The starting design is a nanobody modelled against a C1q domain-containing protein from Potamilus streckersoni. It lies across a patch of loops and short strands, touching the target with all three CDRs and part of its framework. The structures and binding effects described here come from calculation, not experiment.

Target sequence: MCGANPVSFSVYLAHYTTHLGDHQVIKYDGVLTNEGNGYNPITGIFTCPEEGLYLFSFFTATLNEHKTWVELVVDGAGVSHAVSEGVRGGHDDQGGNVAILRIRAGQSVWIAIHGGADAELDSLDGYRHVTFSGVRLSG

Starting nanobody: EVQLVESGGGLVQTGGSLRLSCTASGSTGKLGFMGWYRQVPGTQYELVAGITLSGGTVYEDSVKGRFTISRDNAKNTLYLQMNSLKPEDTGMYYCAGDVPGTSGVSWGQGTQVTVSS

The predicted pose of the binder on its target:
């Protein structure tokens, strides 16, 4: 339907973040796209405004010997994971994953820390390594 | 515009229980994700417990197993059952909900929870 409301977002973490706890929701505060206003940068929560088939992608990044696991969560249920582990010598690592999921209107989707109690995310406004994106593919 | 009003806070001894309530009024639409947030001095609001419109939940690790979030969509009311309270749970608790079709969040005025030794 050509008149359907577009739903998409592309967001990134604009600052280096440390000491994240397990299950903590990642608040991506840099917004490139937020069509349909489903993503809320204050909470880090995407709330599905229109039922459909969605593609989500998410990336994590770490510096030095830090390891961070993240999880794509739909309505409290973890569905996909990504990991990054930096190495000694100042090397960065970036990992990511993609999921295509049917989402009902009113369901929420977010990225959370998955395991560990002192996670790190290596991202800056000029170096946008930690990202979260979603797009509605069809009804 | 949606308005949120919290109640149920108070002074309680360690090991006690409280039940927080938050009722939404004004706008006719259901809020999306709703949550209870706690403000720690000098920091941003931290999510204590959240619930989606479909009933999915998330809890901060420190409250998991002790706190239970629920919502009654017919009454536009959010609840937080707080059991086995500890002094560390002391703080101002805010109800908040995503406003559908916007990037906005509606916040309540807050209710104080104080847990004494």

Residues are numbered sequentially along each chain, not by an antibody scheme. Phe33 of CDR1 rests on target Ile45. In CDR2, Thr52 hydrogen-bonds to target Asp75, while Leu53 and Val58 lie against target Gly106 and Trp110. CDR3 hydrogen-bonds to target Asn34, Asn37 and Asn40. In the framework, the Tyr45 backbone bonds to target Lys27, and Asp61 sits near the like charge of target Asp22. Each design adds substitutions to the working design, the best nanobody so far.

L53Y/G101S is predicted to bind more weakly than the start. Leu53 had touched target Gly106, and the Gly101 backbone had bonded to target Asn37. The variant has no reliable pose, so the cause is unclear.

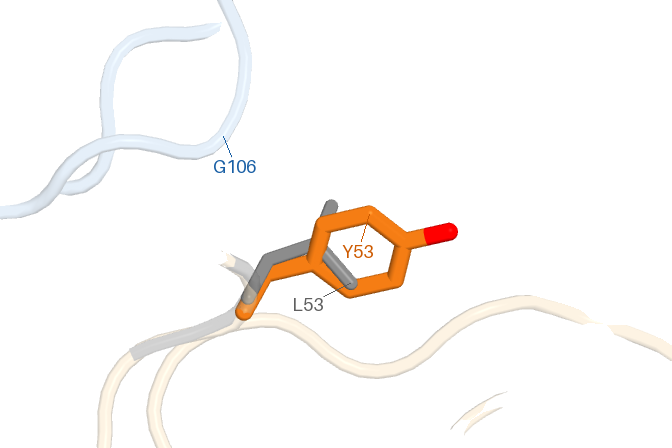
L53Y beside target Gly106, with the old side chain gray, the new one orange and the target blue. Dashes in these pictures mark polar contacts in a single prediction; the discussion ignores those that don't recur across predictions.

S54T/G101Y comes out ahead in the prediction. Ser54 only grazed the target, whereas Thr54 hydrogen-bonds to target Asp75, its methyl group perhaps steadying the hydroxyl. Tyr101 trades glycine's backbone bond for a bond to the backbone of target Cys48 and broad packing that includes Thr47 and Pro49. Either could help, and both enter the working design.

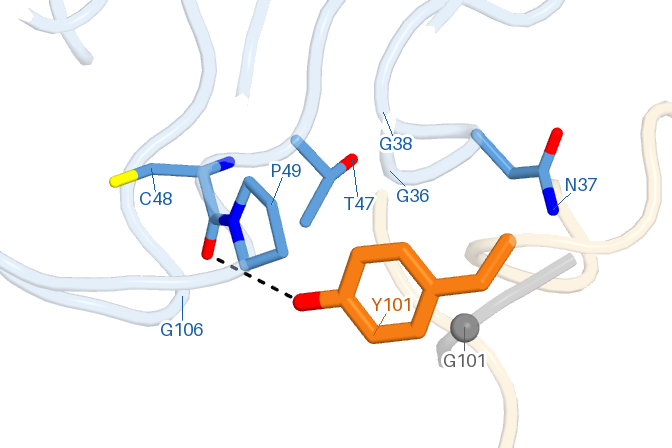
G101Y with target Asn37, Gly38, Thr47, Cys48 and Pro49.

L53Q/Y101Q leaves predicted binding about the same. Gln53 settles against target Gly106, while Gln101 gives up the tyrosine's contacts and merely brushes target Asn37. The ring may matter less than its contacts suggest.

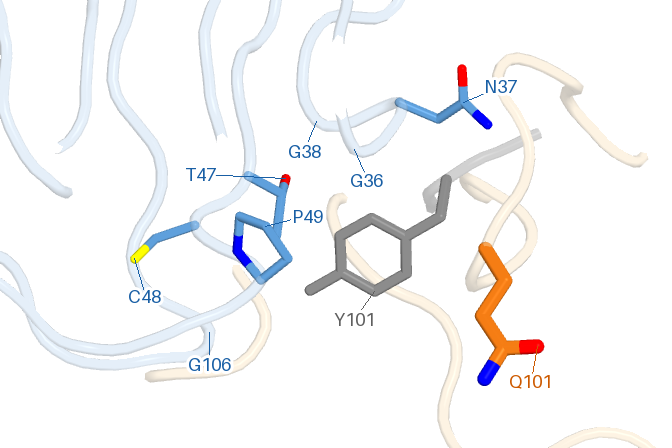
Y101Q near target Asn37, Thr47, Cys48 and Pro49.

L53F/Y59F is a poorer predicted binder. Before and after, these CDR2 positions only skim target Gly106 and His23, respectively. Elsewhere, the binder's Phe33 loses a contact with target Trp110 and its Leu47 a backbone bond to target Gln24, hinting at a shift in how it sits.

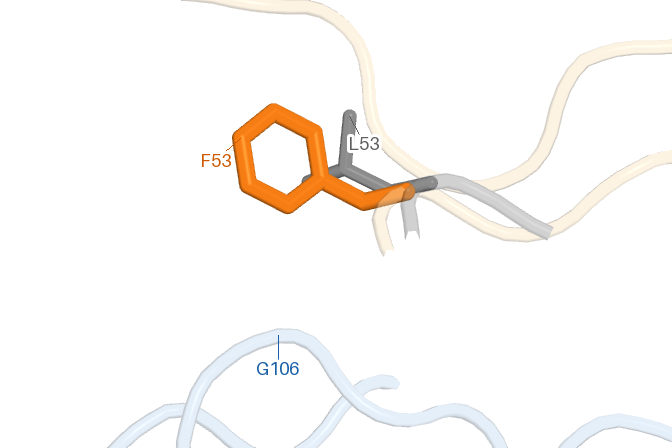
L53F next to target Gly106.

F33I/P100T underperforms badly in silico and yields no dependable pose. Phe33 had packed against target Ile45 and Trp110, while Pro100 hardly reached target Thr47. Losing the flat aromatic ring is the likelier cause, although removing proline could also loosen CDR3.

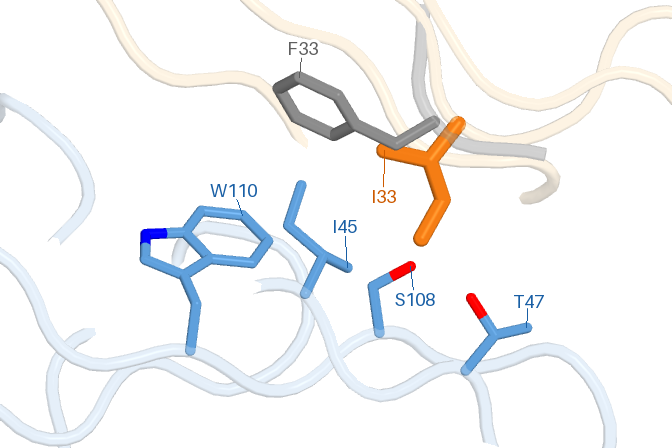
F33I, overlaid on the earlier design's pose, with target Ile45 and Trp110.

T52S/D98N is predicted to bind more tightly. Ser52 keeps the hydrogen bond to target Asp75 but sheds threonine's packing against Ser108 and Trp110. In CDR3, neutral Asn98 bonds to target Thr43, where Asp98 had bonded to Asn40, and Tyr101 loses its bond to target Cys48. The contacts do not readily explain the gain, but both substitutions join the working design.

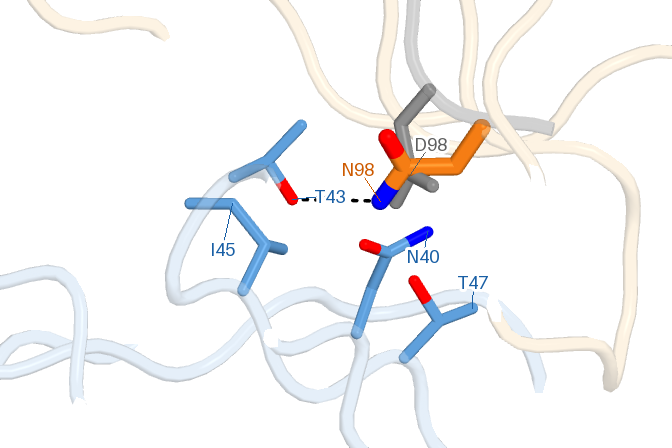
D98N with target Asn40 and Thr43.

Y101A/T102Y makes little difference to the prediction. Ala101 gives up packing on target Pro49 but restores the backbone bond to Asn37, and nearby Ser103 gains hydrogen bonds to the target, a seemingly even exchange. Tyr102, like the threonine before it, scarcely meets the surface.

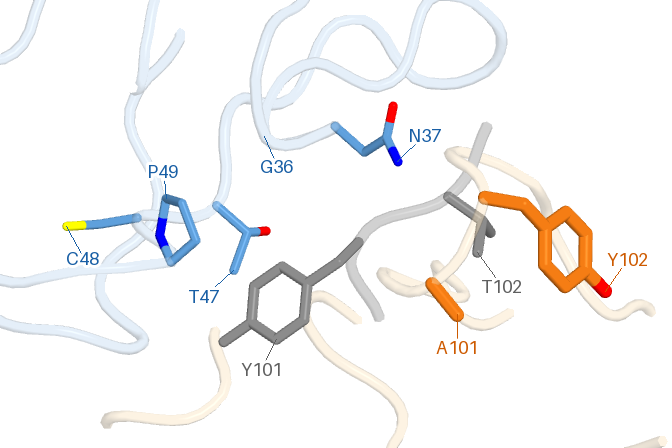
Y101A/T102Y near target Asn37 and Pro49.

L53K/Y101F also comes out level in the prediction. Lys53 lies on target Gly106 as leucine did, presumably using the hydrocarbon part of its side chain. Phe101 keeps the contact with target Pro49 and bonds to Asn37 through its backbone, so tyrosine's hydroxyl appears dispensable.

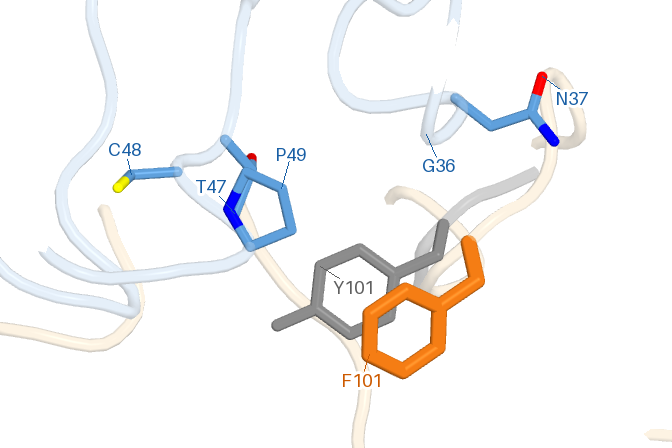
Y101F with target Asn37 and Pro49.

With F33V/T102A, predicted binding is much weaker, and no credible pose emerges. Thr102 was peripheral and has already tolerated tyrosine. Suspicion again falls on position 33, where a short, branched side chain probably cannot cover target Ile45 and Trp110 as phenylalanine does.

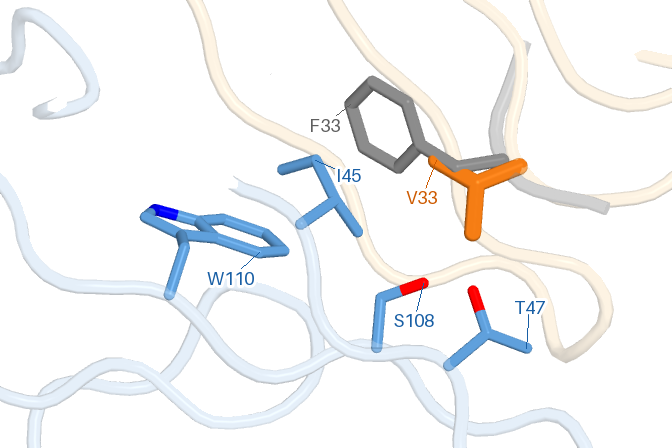
F33V, placed on the earlier design's pose, with target Ile45 and Trp110.

S103N/G104Q neither outperforms nor underperforms in silico. In CDR3, Asn103 rests on target Pro41 as serine did, and Gln104 retains glycine's backbone bond to target Asn40. A main-chain bond can survive a new side chain if there is room for it.

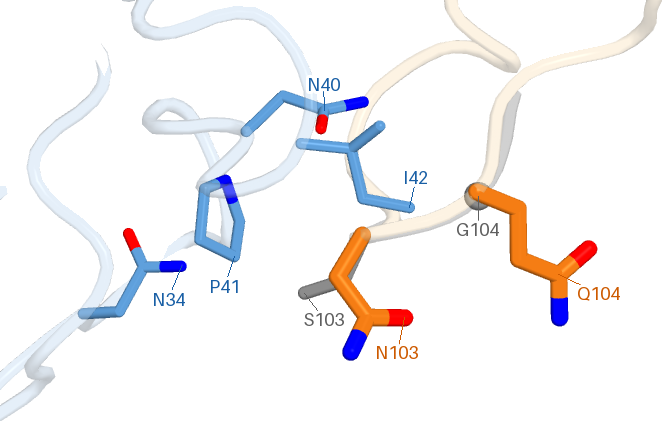
S103N/G104Q with target Asn34, Asn40 and Pro41.

For N98D/Y101G, predicted binding is essentially unchanged. Asp98 bonds to target Asn40 in place of Thr43, and Gly101 swaps packing on target Pro49 for the backbone bond to Asn37. Both substitutions restore starting residues, leaving only T52S/S54T, so that CDR2 pair appears sufficient for the progress so far.

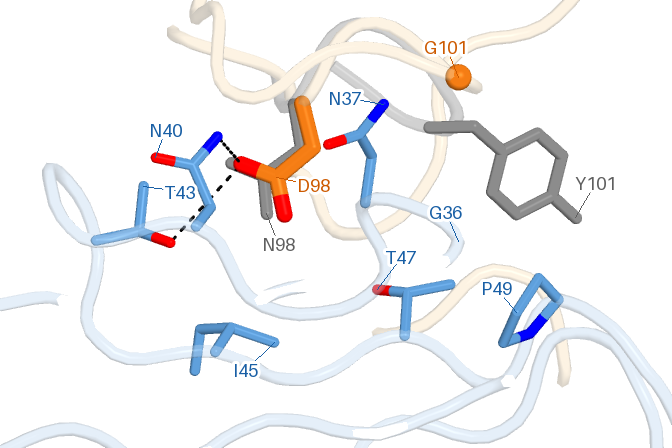
N98D/Y101G with target Asn37, Asn40, Thr43 and Pro49.

T54F/G104V comes out behind in the prediction. Phe54 still lies against target Gly106 and Gln107 but has no hydroxyl to offer Asp75. Val104 preserves the backbone bond to target Asn40. The lost CDR2 hydrogen bond is a plausible cause, though valine could also constrain CDR3.

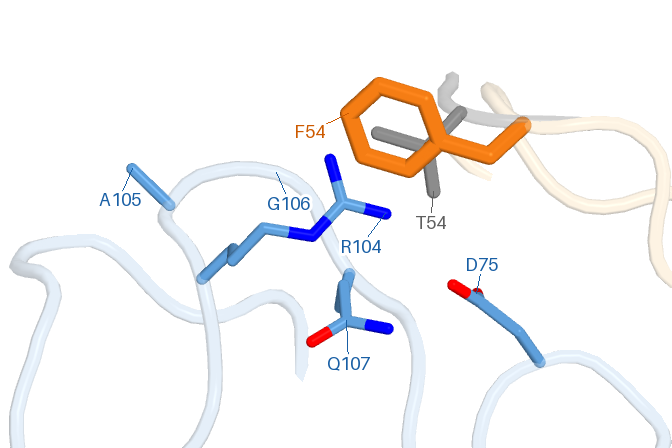
T54F with target Asp75, Gly106 and Gln107.

G56H/V105S is a far poorer predicted binder, with no trustworthy pose. Gly56 sat at the fringe of target Asp75, and Val105 packed against target Ile42. Histidine may crowd CDR2, or polar serine may be a poor partner for isoleucine; the pair cannot separate these explanations.

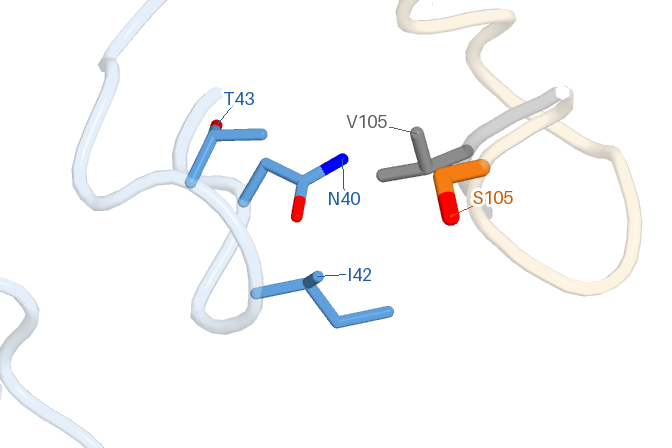
V105S, superimposed on the earlier design's pose, near target Ile42.

L53G/S103N is predicted to bind more weakly. Gly53 all but loses leucine's contact with target Gly106, while Asn103 stays on target Pro41 and adds a bond to Asn34. Since Asn103 was tolerated earlier, the missing side chain at 53, or the flexibility it leaves, is the more probable culprit.

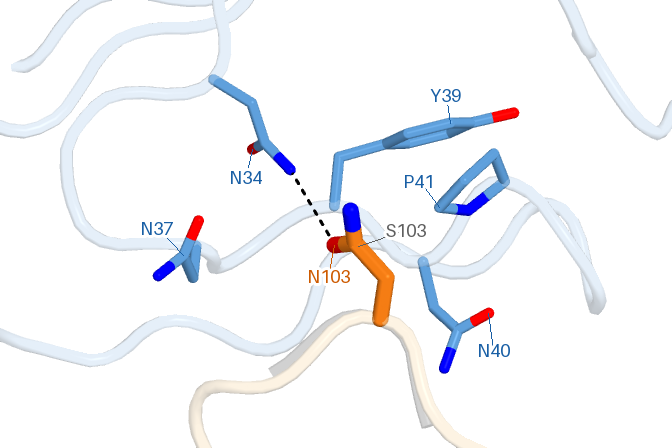
S103N with target Asn34 and Pro41.

N98D/Y101T is about as good a predicted binder as the working design. Asp98 again exchanges target Thr43 for Asn40 as its bonding partner, and Thr101 leaves target Pro49 while bonding to Asn37 through its backbone. Both positions seem to have interchangeable ways of meeting the target.

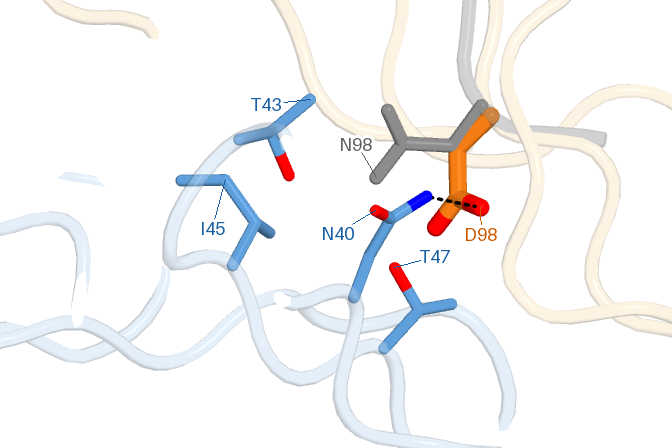
N98D with target Asn40 and Thr43.

P100I/Y101G outperforms the working design in silico and replaces it. Pro100 made no consistent contact, whereas Ile100 packs against target Thr47 and Pro49, a surface suited to a branched hydrophobic side chain. Gly101 releases Pro49 and regains the backbone bond to target Asn37, while Asn98 loses its contacts. Y101G brought no gain when paired with N98D, which points to isoleucine, possibly helped by its flexible new neighbour.

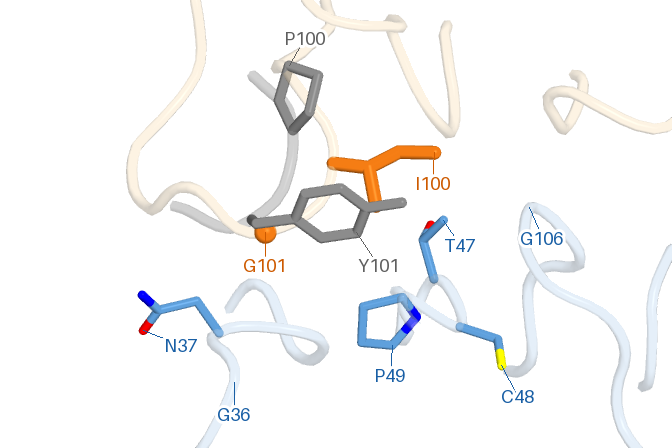
P100I/Y101G with target Asn37, Thr47 and Pro49.

F33M/G101V falls far behind in the prediction. Met33 keeps phenylalanine's contact with target Ile45 and also reaches Trp110, but a flexible chain may be a poor stand-in for a rigid ring. Val101 loses the backbone bond to target Asn37, and Ile100 slips off target Pro49, so CDR3 may share the blame.

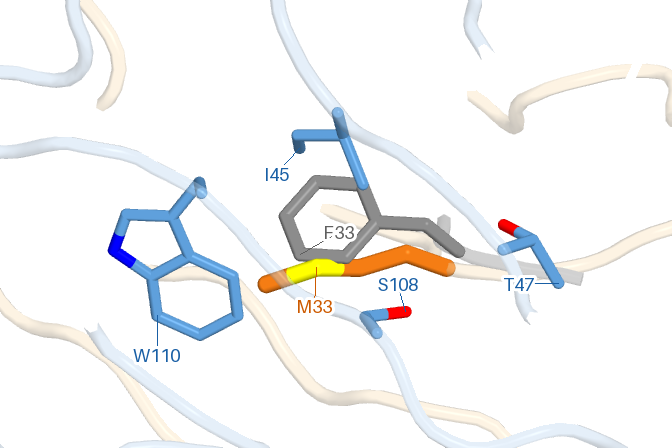
F33M with target Ile45 and Trp110.

G101L/V105F is predicted to bind much more weakly. Leu101 retains the backbone bond to target Asn37, and Phe105 adds target Thr43 to valine's contact with Ile42. Yet Ile100 again loses target Pro49, suggesting that extra bulk at either position displaces the loop.

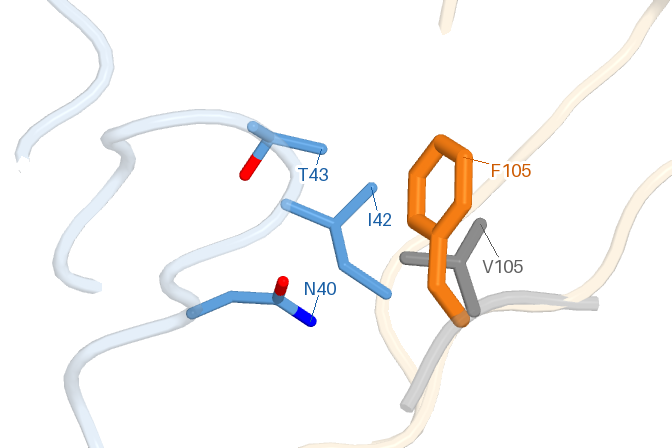
V105F with target Ile42 and Thr43.

The best design overall is T52S/S54T/D98N/P100I, with position 101 back at glycine. It is a far better predicted binder than the start, and its interface is modelled with confidence.

Final nanobody: EVQLVESGGGLVQTGGSLRLSCTASGSTGKLGFMGWYRQVPGTQYELVAGISLTGGTVYEDSVKGRFTISRDNAKNTLYLQMNSLKPEDTGMYYCAGNVIGTSGVSWGQGTQVTVSS

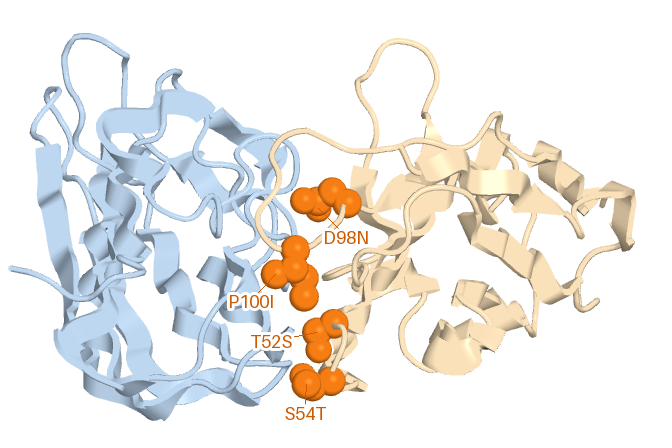
The final complex, with the target pale blue, the binder pale orange and side chains that differ from the start as orange spheres.

The predictions favor a binder that combines a few hydrophobic contacts with well-placed hydrogen bonds, although substitutions always came in pairs and individual roles remain inferences. The nonpolar anchors are the ring of Phe33 on target Ile45, Ile100 on target Thr47 and Pro49, and compact Val105 on target Ile42. Target Asp75 is best met by small hydroxyl side chains, Ser52 and Thr54. Position 53, over target Gly106, accepts leucine, glutamine or lysine, whereas designs with glycine or an aromatic ring there fare worse.

Positions 101 and 104 reach target Asn37 and Asn40 through their backbones, and glycine serves at both. Positions 98 and 103 accept alternative polar residues. Val58 on target Trp110 and the framework contacts persist but are untested. The predictions argue against replacing Phe33 or Val105, removing the hydroxyl at 54, or putting a larger residue at 101 once Ile100 is in place.